Researcher: How does a small helical protein grip a surface that mixes positively charged arginines and lysines with exposed hydrophobic side chains and polar backbone groups? The target is an HTH merR-type domain-containing protein from Pseudomonadota: MFSIGELAKQVEIKITTIRYYEQIGLIKEPMRSLGNQRRYNEAHIKQLRFAKHARELGFTLEAISSLMEMEATAKNDCGKIDQIAKQHLQHVKDKIVLLIKLQTELERMVSGCDNKCYVIESLSDHHLCTTEHKLTVLEDSKAR

The starting design is a 64-residue minibinder: NEIEEFDDAFDDAMDEFFREMFRKRRAARAAGDEAEERRLFAEFERRADDMQDLFDMVKDAMEQ

Predicted starting complex, target first:
Amino acid sequence: MFSIGELAKQVEIKITTIRYYEQIGLIKEPMRSLGNQRRYNEAHIKQLRFAKHARELGFTLEAISSLMEMEATAKNDCGKIDQIAKQHLQHVKDKIVLLIKLQTELERMVSGCDNKCYVIESLSDHHLCTTEHKLTVLEDSKAR
Amino acid sequence: NEIEEFDDAFDDAMDEFFREMFRKRRAARAAGDEAEERRLFAEFERRADDMQDLFDMVKDAMEQ
Repeated sequence: MFSIGELAKQVEIKITTIRYYEQIGLIKEPMRSLGNQRRYNEAHIKQLRFAKHARELGFTLEAISSLMEMEATAKNDCGKIDQIAKQHLQHVKDKIVLLIKLQTELERMVSGCDNKCYVIESLSDHHLCTTEHKLTVLEDSKAR
Repeated sequence: NEIEEFDDAFDDAMDEFFREMFRKRRAARAAGDEAEERRLFAEFERRADDMQDLFDMVKDAMEQ
């Protein structure tokens, strides 16, 4: 049995994130000690590691919750699982397209530094670039 | 021990914070006020980050 601080250290997840996941029902409620203090077990570790890994792969919390519910109830809803996977696959494909565009723009900036400082020109006039400067697109997949 | 007692005390403080913020967001959602719901979530995120920073600071001091 673990306190929230011990749990957070073991899974490397913020205590505020663990409590948010508990509040929205992503992980099961902890047991309570005789002093009414939260105590966590190995099942919570498994749920948190699953959620952490799925978040790193870009799944939304809603998708993770649906996947966990289907696993926990042992119900095999192949149509719903397919829908979740297809939506995530499309999201990943869209991000790959944006990353390829970013790669192209960075390559042009690097190749231009030798002759005309394309880096300076591109930074000065973003409207000449056909690619959006959306580095936050990469962070959005990790932040939420 | 003191480490576990701190964890538990901080966890109790988070109960009040989460209860307050989820109640407010639920009320904004029921009223159909999407802008207020977004504002409350941004406030929740800022205050949660502040609580996390405090927790980390105290835990680091305990490891000294």

Modeller: All structures and binding changes here are computed predictions, not measurements. The binder uses two helices. The first sets acidic side chains against target R19, R38 and R39, while both bring phenylalanines to target I15 and Y20. Each step is compared with the baseline, the best design so far.

Researcher: Is D15Y in the binder bad news for binding?

Modeller: Yes, very bad news in the prediction. D15, on the first helix, forms salt bridges with target R19 and R38. With tyrosine there, the binder has no reliable placement, plausibly because a bulky neutral ring cannot balance two positive charges. D15 stays.

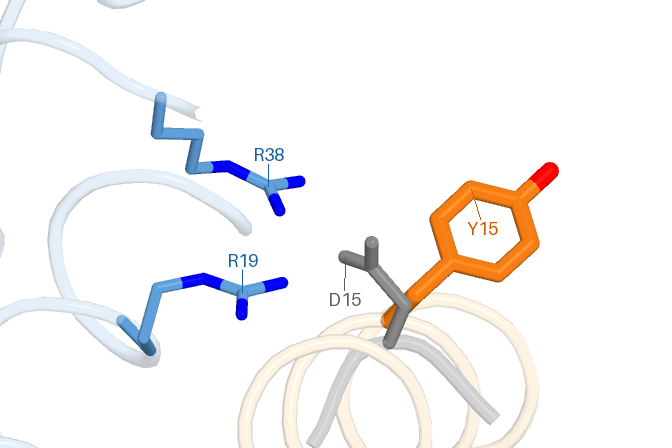
D15Y overlaid on the baseline pose near target R19 and R38, with the old side chain gray, the new one orange and target residues blue. The close-ups each come from a single predicted structure, whose polar contacts are dashed; a bond that most other predictions lack is treated as absent in the text.

Researcher: Does the D50E variant bind less or more avidly than the baseline?

Modeller: About equally avidly, as modelled. Neither acid makes a lasting target contact from this second-helix position, so the extra length probably has little to affect. The baseline is unchanged.

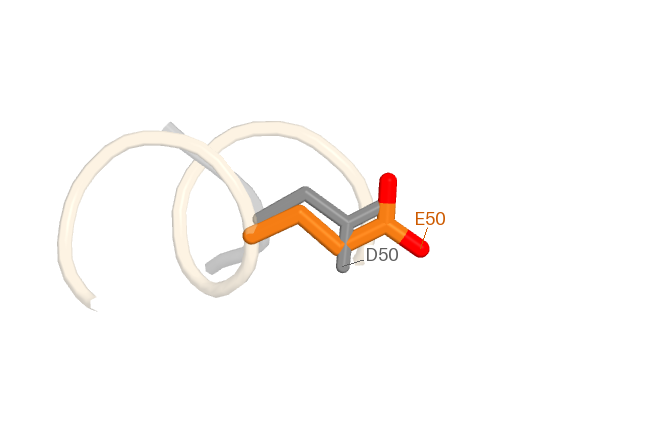
D50E, with no target residue close enough to be drawn.

Researcher: Is the R25I variant worse at binding than the baseline?

Modeller: No, it is predicted to be better. On the first helix, R25 only grazes target Y20. Isoleucine makes no persistent contact, and binder F22 loses its contact with target I24, so the contacts don't explain the gain. Removing a positive charge near a positively charged site may help. R25I is carried forward.

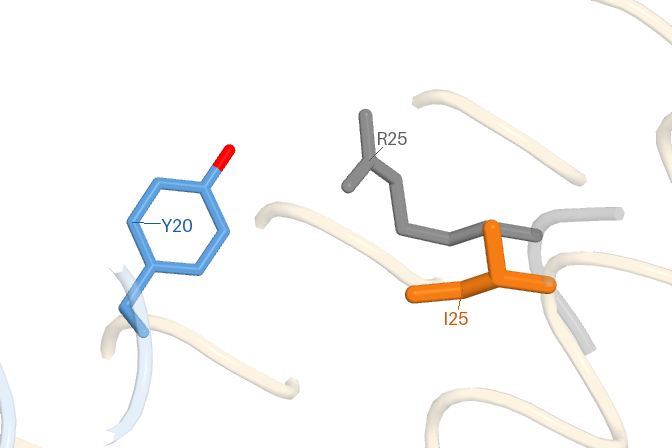
R25I beside target Y20.

Researcher: Briefly: D11Q and binding?

Modeller: It severely impairs predicted binding. D11, on the first helix, rests against target I4, forms salt bridges with target R19 and R38, and hydrogen-bonds to R19 through its own backbone. The glutamine variant finds no convincing fit. Either the lost charge or the added length could be responsible, and the mutation is dropped.

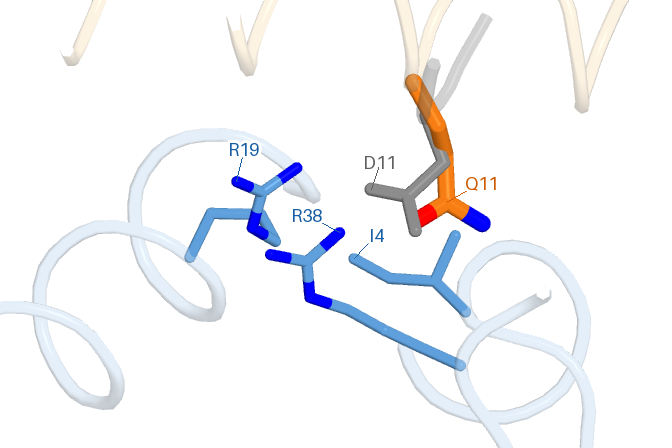
D11Q among target I4, R19 and R38.

Researcher: I'm tempted to drop D7H. Would that mean missing a better binder?

Modeller: No, drop it; computed binding declines sharply. Early in the first helix, D7 nestles against target S3 and G5, hydrogen-bonding to the serine and to the glycine's backbone. A small carboxylate suits the start of a target helix, where backbone amides are exposed. Histidine probably fits that niche poorly, and its variant has no dependable docking position.

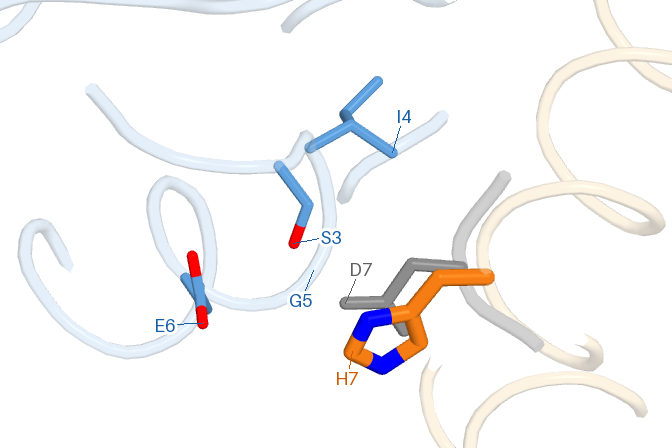
D7H overlaid on the baseline pose near target S3, I4, G5 and E6.

Researcher: Are D15L and F18Y together bad news for binding?

Modeller: Yes, the predicted loss is large, and the bound arrangement becomes uncertain. Leucine cannot replace D15's salt bridges to target R19 and R38. F18, a turn along the helix, lies against target R19, Y20 and Q23, where an added hydroxyl would need room and a partner. The lost charge is a suspect, but the effects can't be separated. Neither mutation is kept.

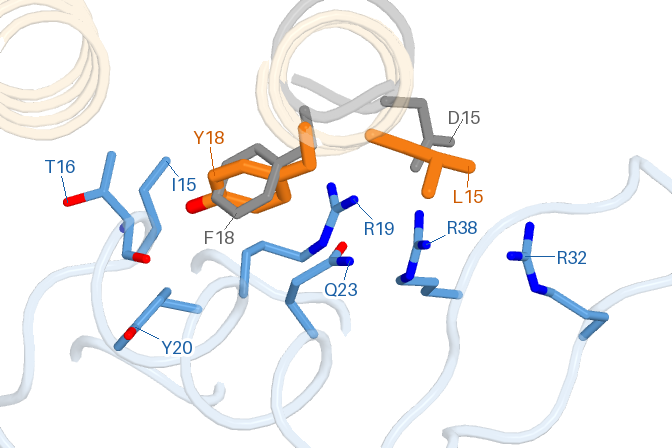
D15L and F18Y overlaid on the baseline pose, with target residues including R19, Y20, Q23 and R38.

Researcher: With D7N and D15N, does the design bind less or more avidly?

Modeller: Far less avidly, by prediction, so both aspartates stay. The amides are about the same size as the acids, yet no clear binding mode emerges. That suggests charge or hydrogen-bond acceptance matters at target S3 and G5, at target R19 and R38, or in both places.

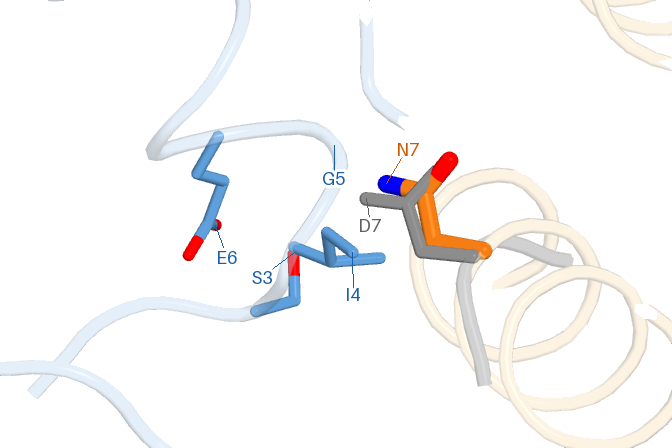
D7N overlaid on the baseline pose beside target S3, I4, G5 and E6.

Researcher: Is the variant with D12H and F44Y worse than the baseline?

Modeller: Yes, its modelled binding is much worse, and it is set aside. Binder D12 hydrogen-bonds to target Q37, and F44, on the second helix, leans on target Y20. The variant cannot be placed with confidence. A hydroxyl might disturb the aromatic packing, or histidine might sit badly near Q37.

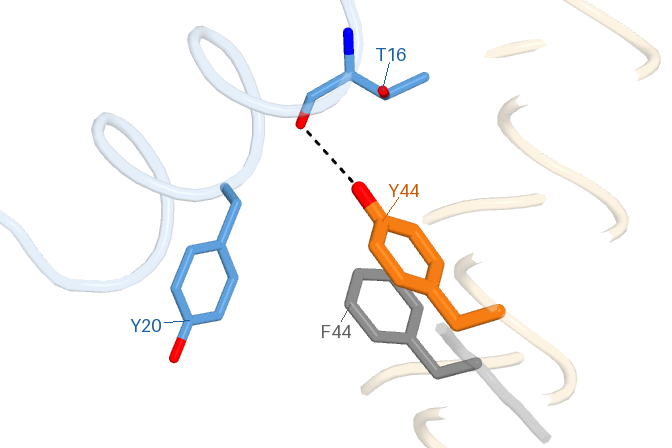
F44Y near target T16 and Y20.

Researcher: Briefly: D15E with F18L, and binding?

Modeller: They greatly impair it in the prediction. Binder E15 keeps the salt bridge to target R38 but loses R19, while binder L18 touches target R19 but no longer Y20 or Q23. Binder D7, D11 and Q52 also lose hydrogen bonds. Charge and hydrophobic character are preserved, so shape seems to matter at one or both positions. The baseline stands.

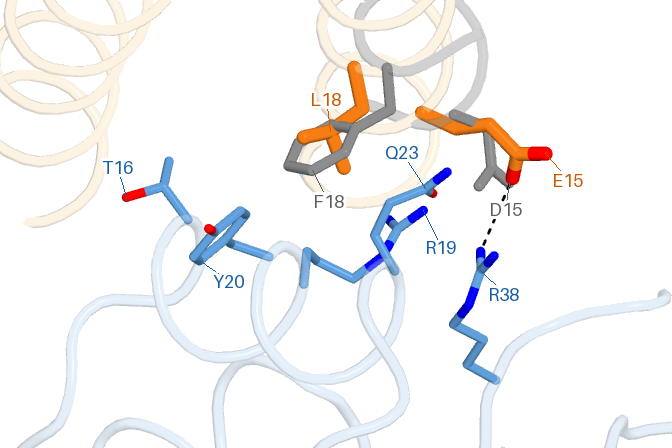
D15E and F18L with target T16, R19, Y20, Q23 and R38.

Researcher: Would dropping Q52M mean missing a better binder?

Modeller: No, drop it; binding is expected to fall steeply. Q52, on the second helix, touches target K14 and T16, and hydrogen-bonds to the backbone of target I15 and T16 and to the T16 side chain. Methionine has similar reach but cannot reproduce those bonds, which may be why the variant has no settled position on the target.

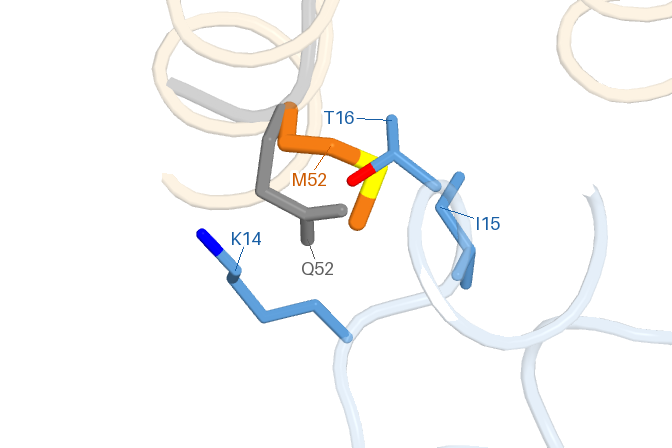
Q52M overlaid on the baseline pose near target K14, I15 and T16.

Researcher: Are Q52D and F55Y together bad news for binding?

Modeller: No, they are good news for predicted binding, and both join the baseline. D52 still touches target K14 and T16 and bonds to T16's backbone and side chain, though the bond to target I15 goes. Binder Y55 covers I15 as the phenylalanine did.

Elsewhere, binder D11 gains packing against target R38 but loses its backbone bond to R19. Binder E4 loses packing against target R39, and binder D7 its bond to target G5. An acid may suit the start of a target helix beside a lysine, but neither mutation can be credited alone.

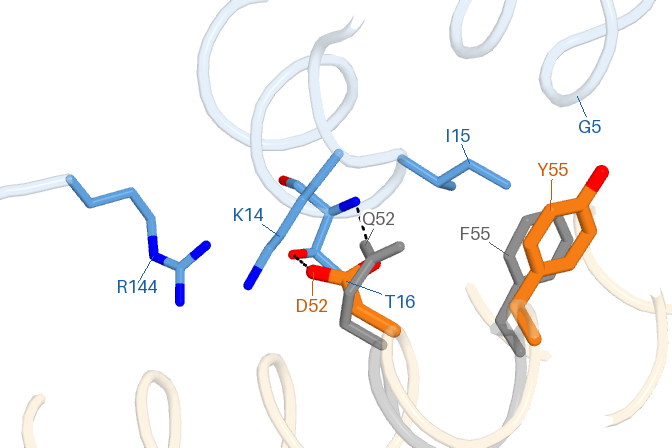
Q52D and F55Y with target G5, K14, I15, T16 and R144.

Researcher: Does the D12Q variant bind less or more avidly than this baseline?

Modeller: About equally avidly in the prediction, so D12 remains. Glutamine gives up the hydrogen bond to target Q37 and finds no regular partner, suggesting that bond is dispensable. This shifts suspicion for the earlier D12H and F44Y loss toward F44Y, although histidine could cause trouble of its own.

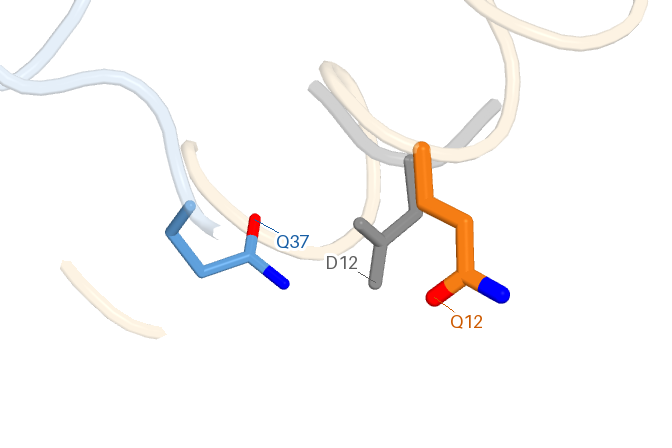
D12Q beside target Q37.

Researcher: Is the Y55Q variant worse at binding?

Modeller: Yes, it is predicted to be far worse. Both side chains touch target I15, so the contact partners alone don't explain it. A broad ring probably covers isoleucine better than a flexible polar amide, which fits phenylalanine also serving here. Y55 stays.

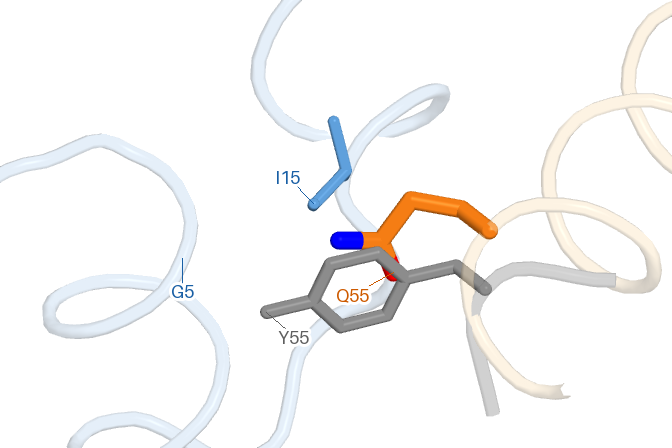
Y55Q near target G5 and I15.

Researcher: Briefly: F18W with A48Y, and binding?

Modeller: They strongly impair computed binding. Where F18 meets target R19, Y20 and Q23, tryptophan only brushes R19. On the second helix, A48 touches just target T16, whereas tyrosine also bonds to its backbone and reaches target Y20 and R144. Binder E45 gains a hydrogen bond to target Y20, and binder D52 a salt bridge to target K14.

However, binder E4 loses its salt bridge to target R39, D7 its hydrogen bond to target S3, and D11 its packing against target R38. The larger rings may tilt the binder, gaining contacts on the second helix at the expense of the first. Neither is kept.

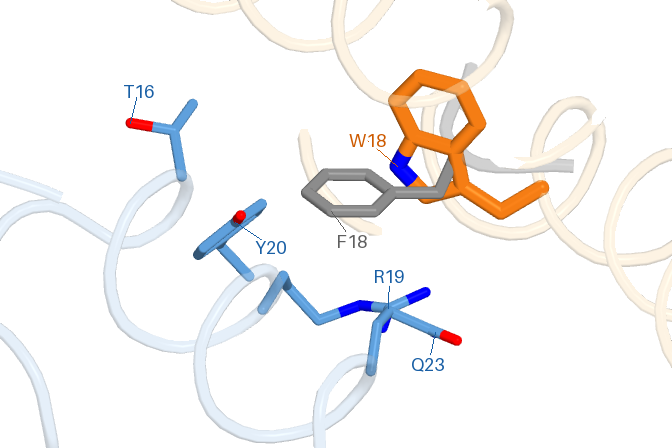
F18W with target T16, R19, Y20 and Q23.

Researcher: I'm tempted to drop D11N. Would that mean missing a better binder?

Modeller: Yes, keep it; it is predicted to bind better and enters the baseline. By this step, D11 touches target I4 and engages target R38 through packing, a salt bridge and a bond to its backbone. Asparagine keeps I4 but trades R38 for hydrogen bonds to target R19, through both its side chain and its backbone. Binder D7 regains its bond to target G5, and binder D52 gains a salt bridge to target R144.

Charge therefore seems optional here, and glutamine's problem may be its length, though D11Q comes from an earlier baseline.

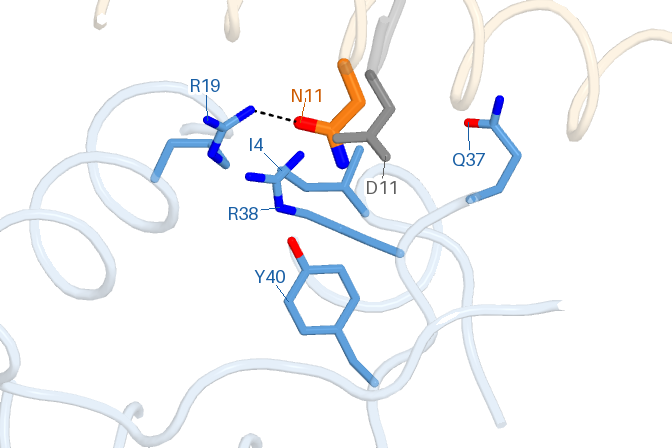
D11N among target I4, R19, Q37, R38 and Y40.

Researcher: Are A48V and M51S together bad news for binding?

Modeller: Yes, predicted binding drops heavily, with no well-defined complex, so neither is adopted. Binder A48 sits against target T16, which binder M51 only skims. Branched valine may crowd that spot, or serine may weaken the binder's own packing, and both favor helices less than the residues they replace. The pair leaves the cause open.

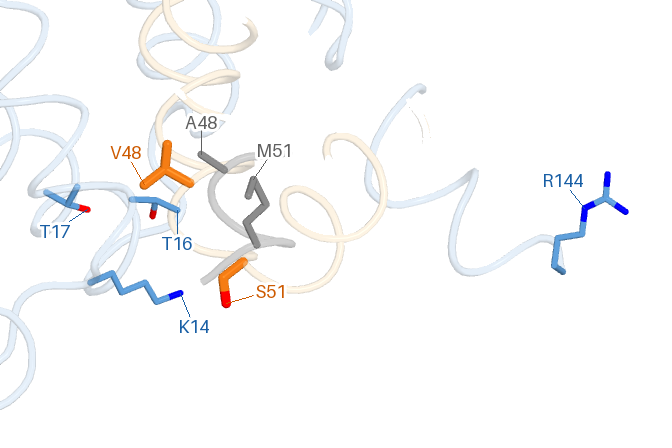
A48V and M51S near target K14, T16, T17 and R144.

Researcher: Which design is best overall?

Modeller: The one carrying D11N, R25I, Q52D and F55Y: NEIEEFDDAFNDAMDEFFREMFRKIRAARAAGDEAEERRLFAEFERRADDMDDLYDMVKDAMEQ

It is predicted to bind far better than the start, with a confidently modelled interface.

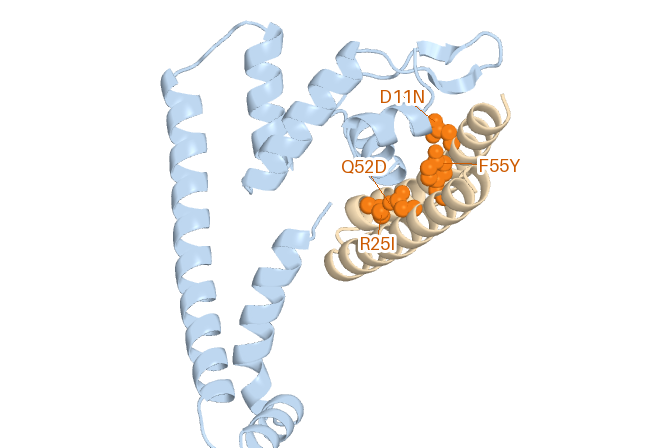
The final complex, with the target pale blue, the binder pale orange and the side chains changed by D11N, R25I, Q52D and F55Y as orange spheres.

Researcher: So what does this target want from a binder?

Modeller: The predictions favor short, well-placed polar side chains: binder D7 at target S3 and G5, N11 at target R19, D15 between target R19 and R38, and a hydrogen-bonding residue such as D52 at target T16. Further acids surround these, with binder E4 and D8 meeting target R39, D49 meeting target R144, and D56 meeting target K14.

They also favor hydrophobic cover, with binder F10, M14 and an aromatic ring at 55 over target I15, and binder F18, F22, F41 and F44 around target Y20. Isoleucine is preferred to arginine at binder position 25, while 12 and 50 tolerate the mild single changes tried.

They argue against histidine at binder position 7, glutamine at 11 or 55, methionine at 52, and replacing D15. On the weaker evidence of paired mutations, they also favor keeping phenylalanine at 18 and 44, and a small side chain at 48.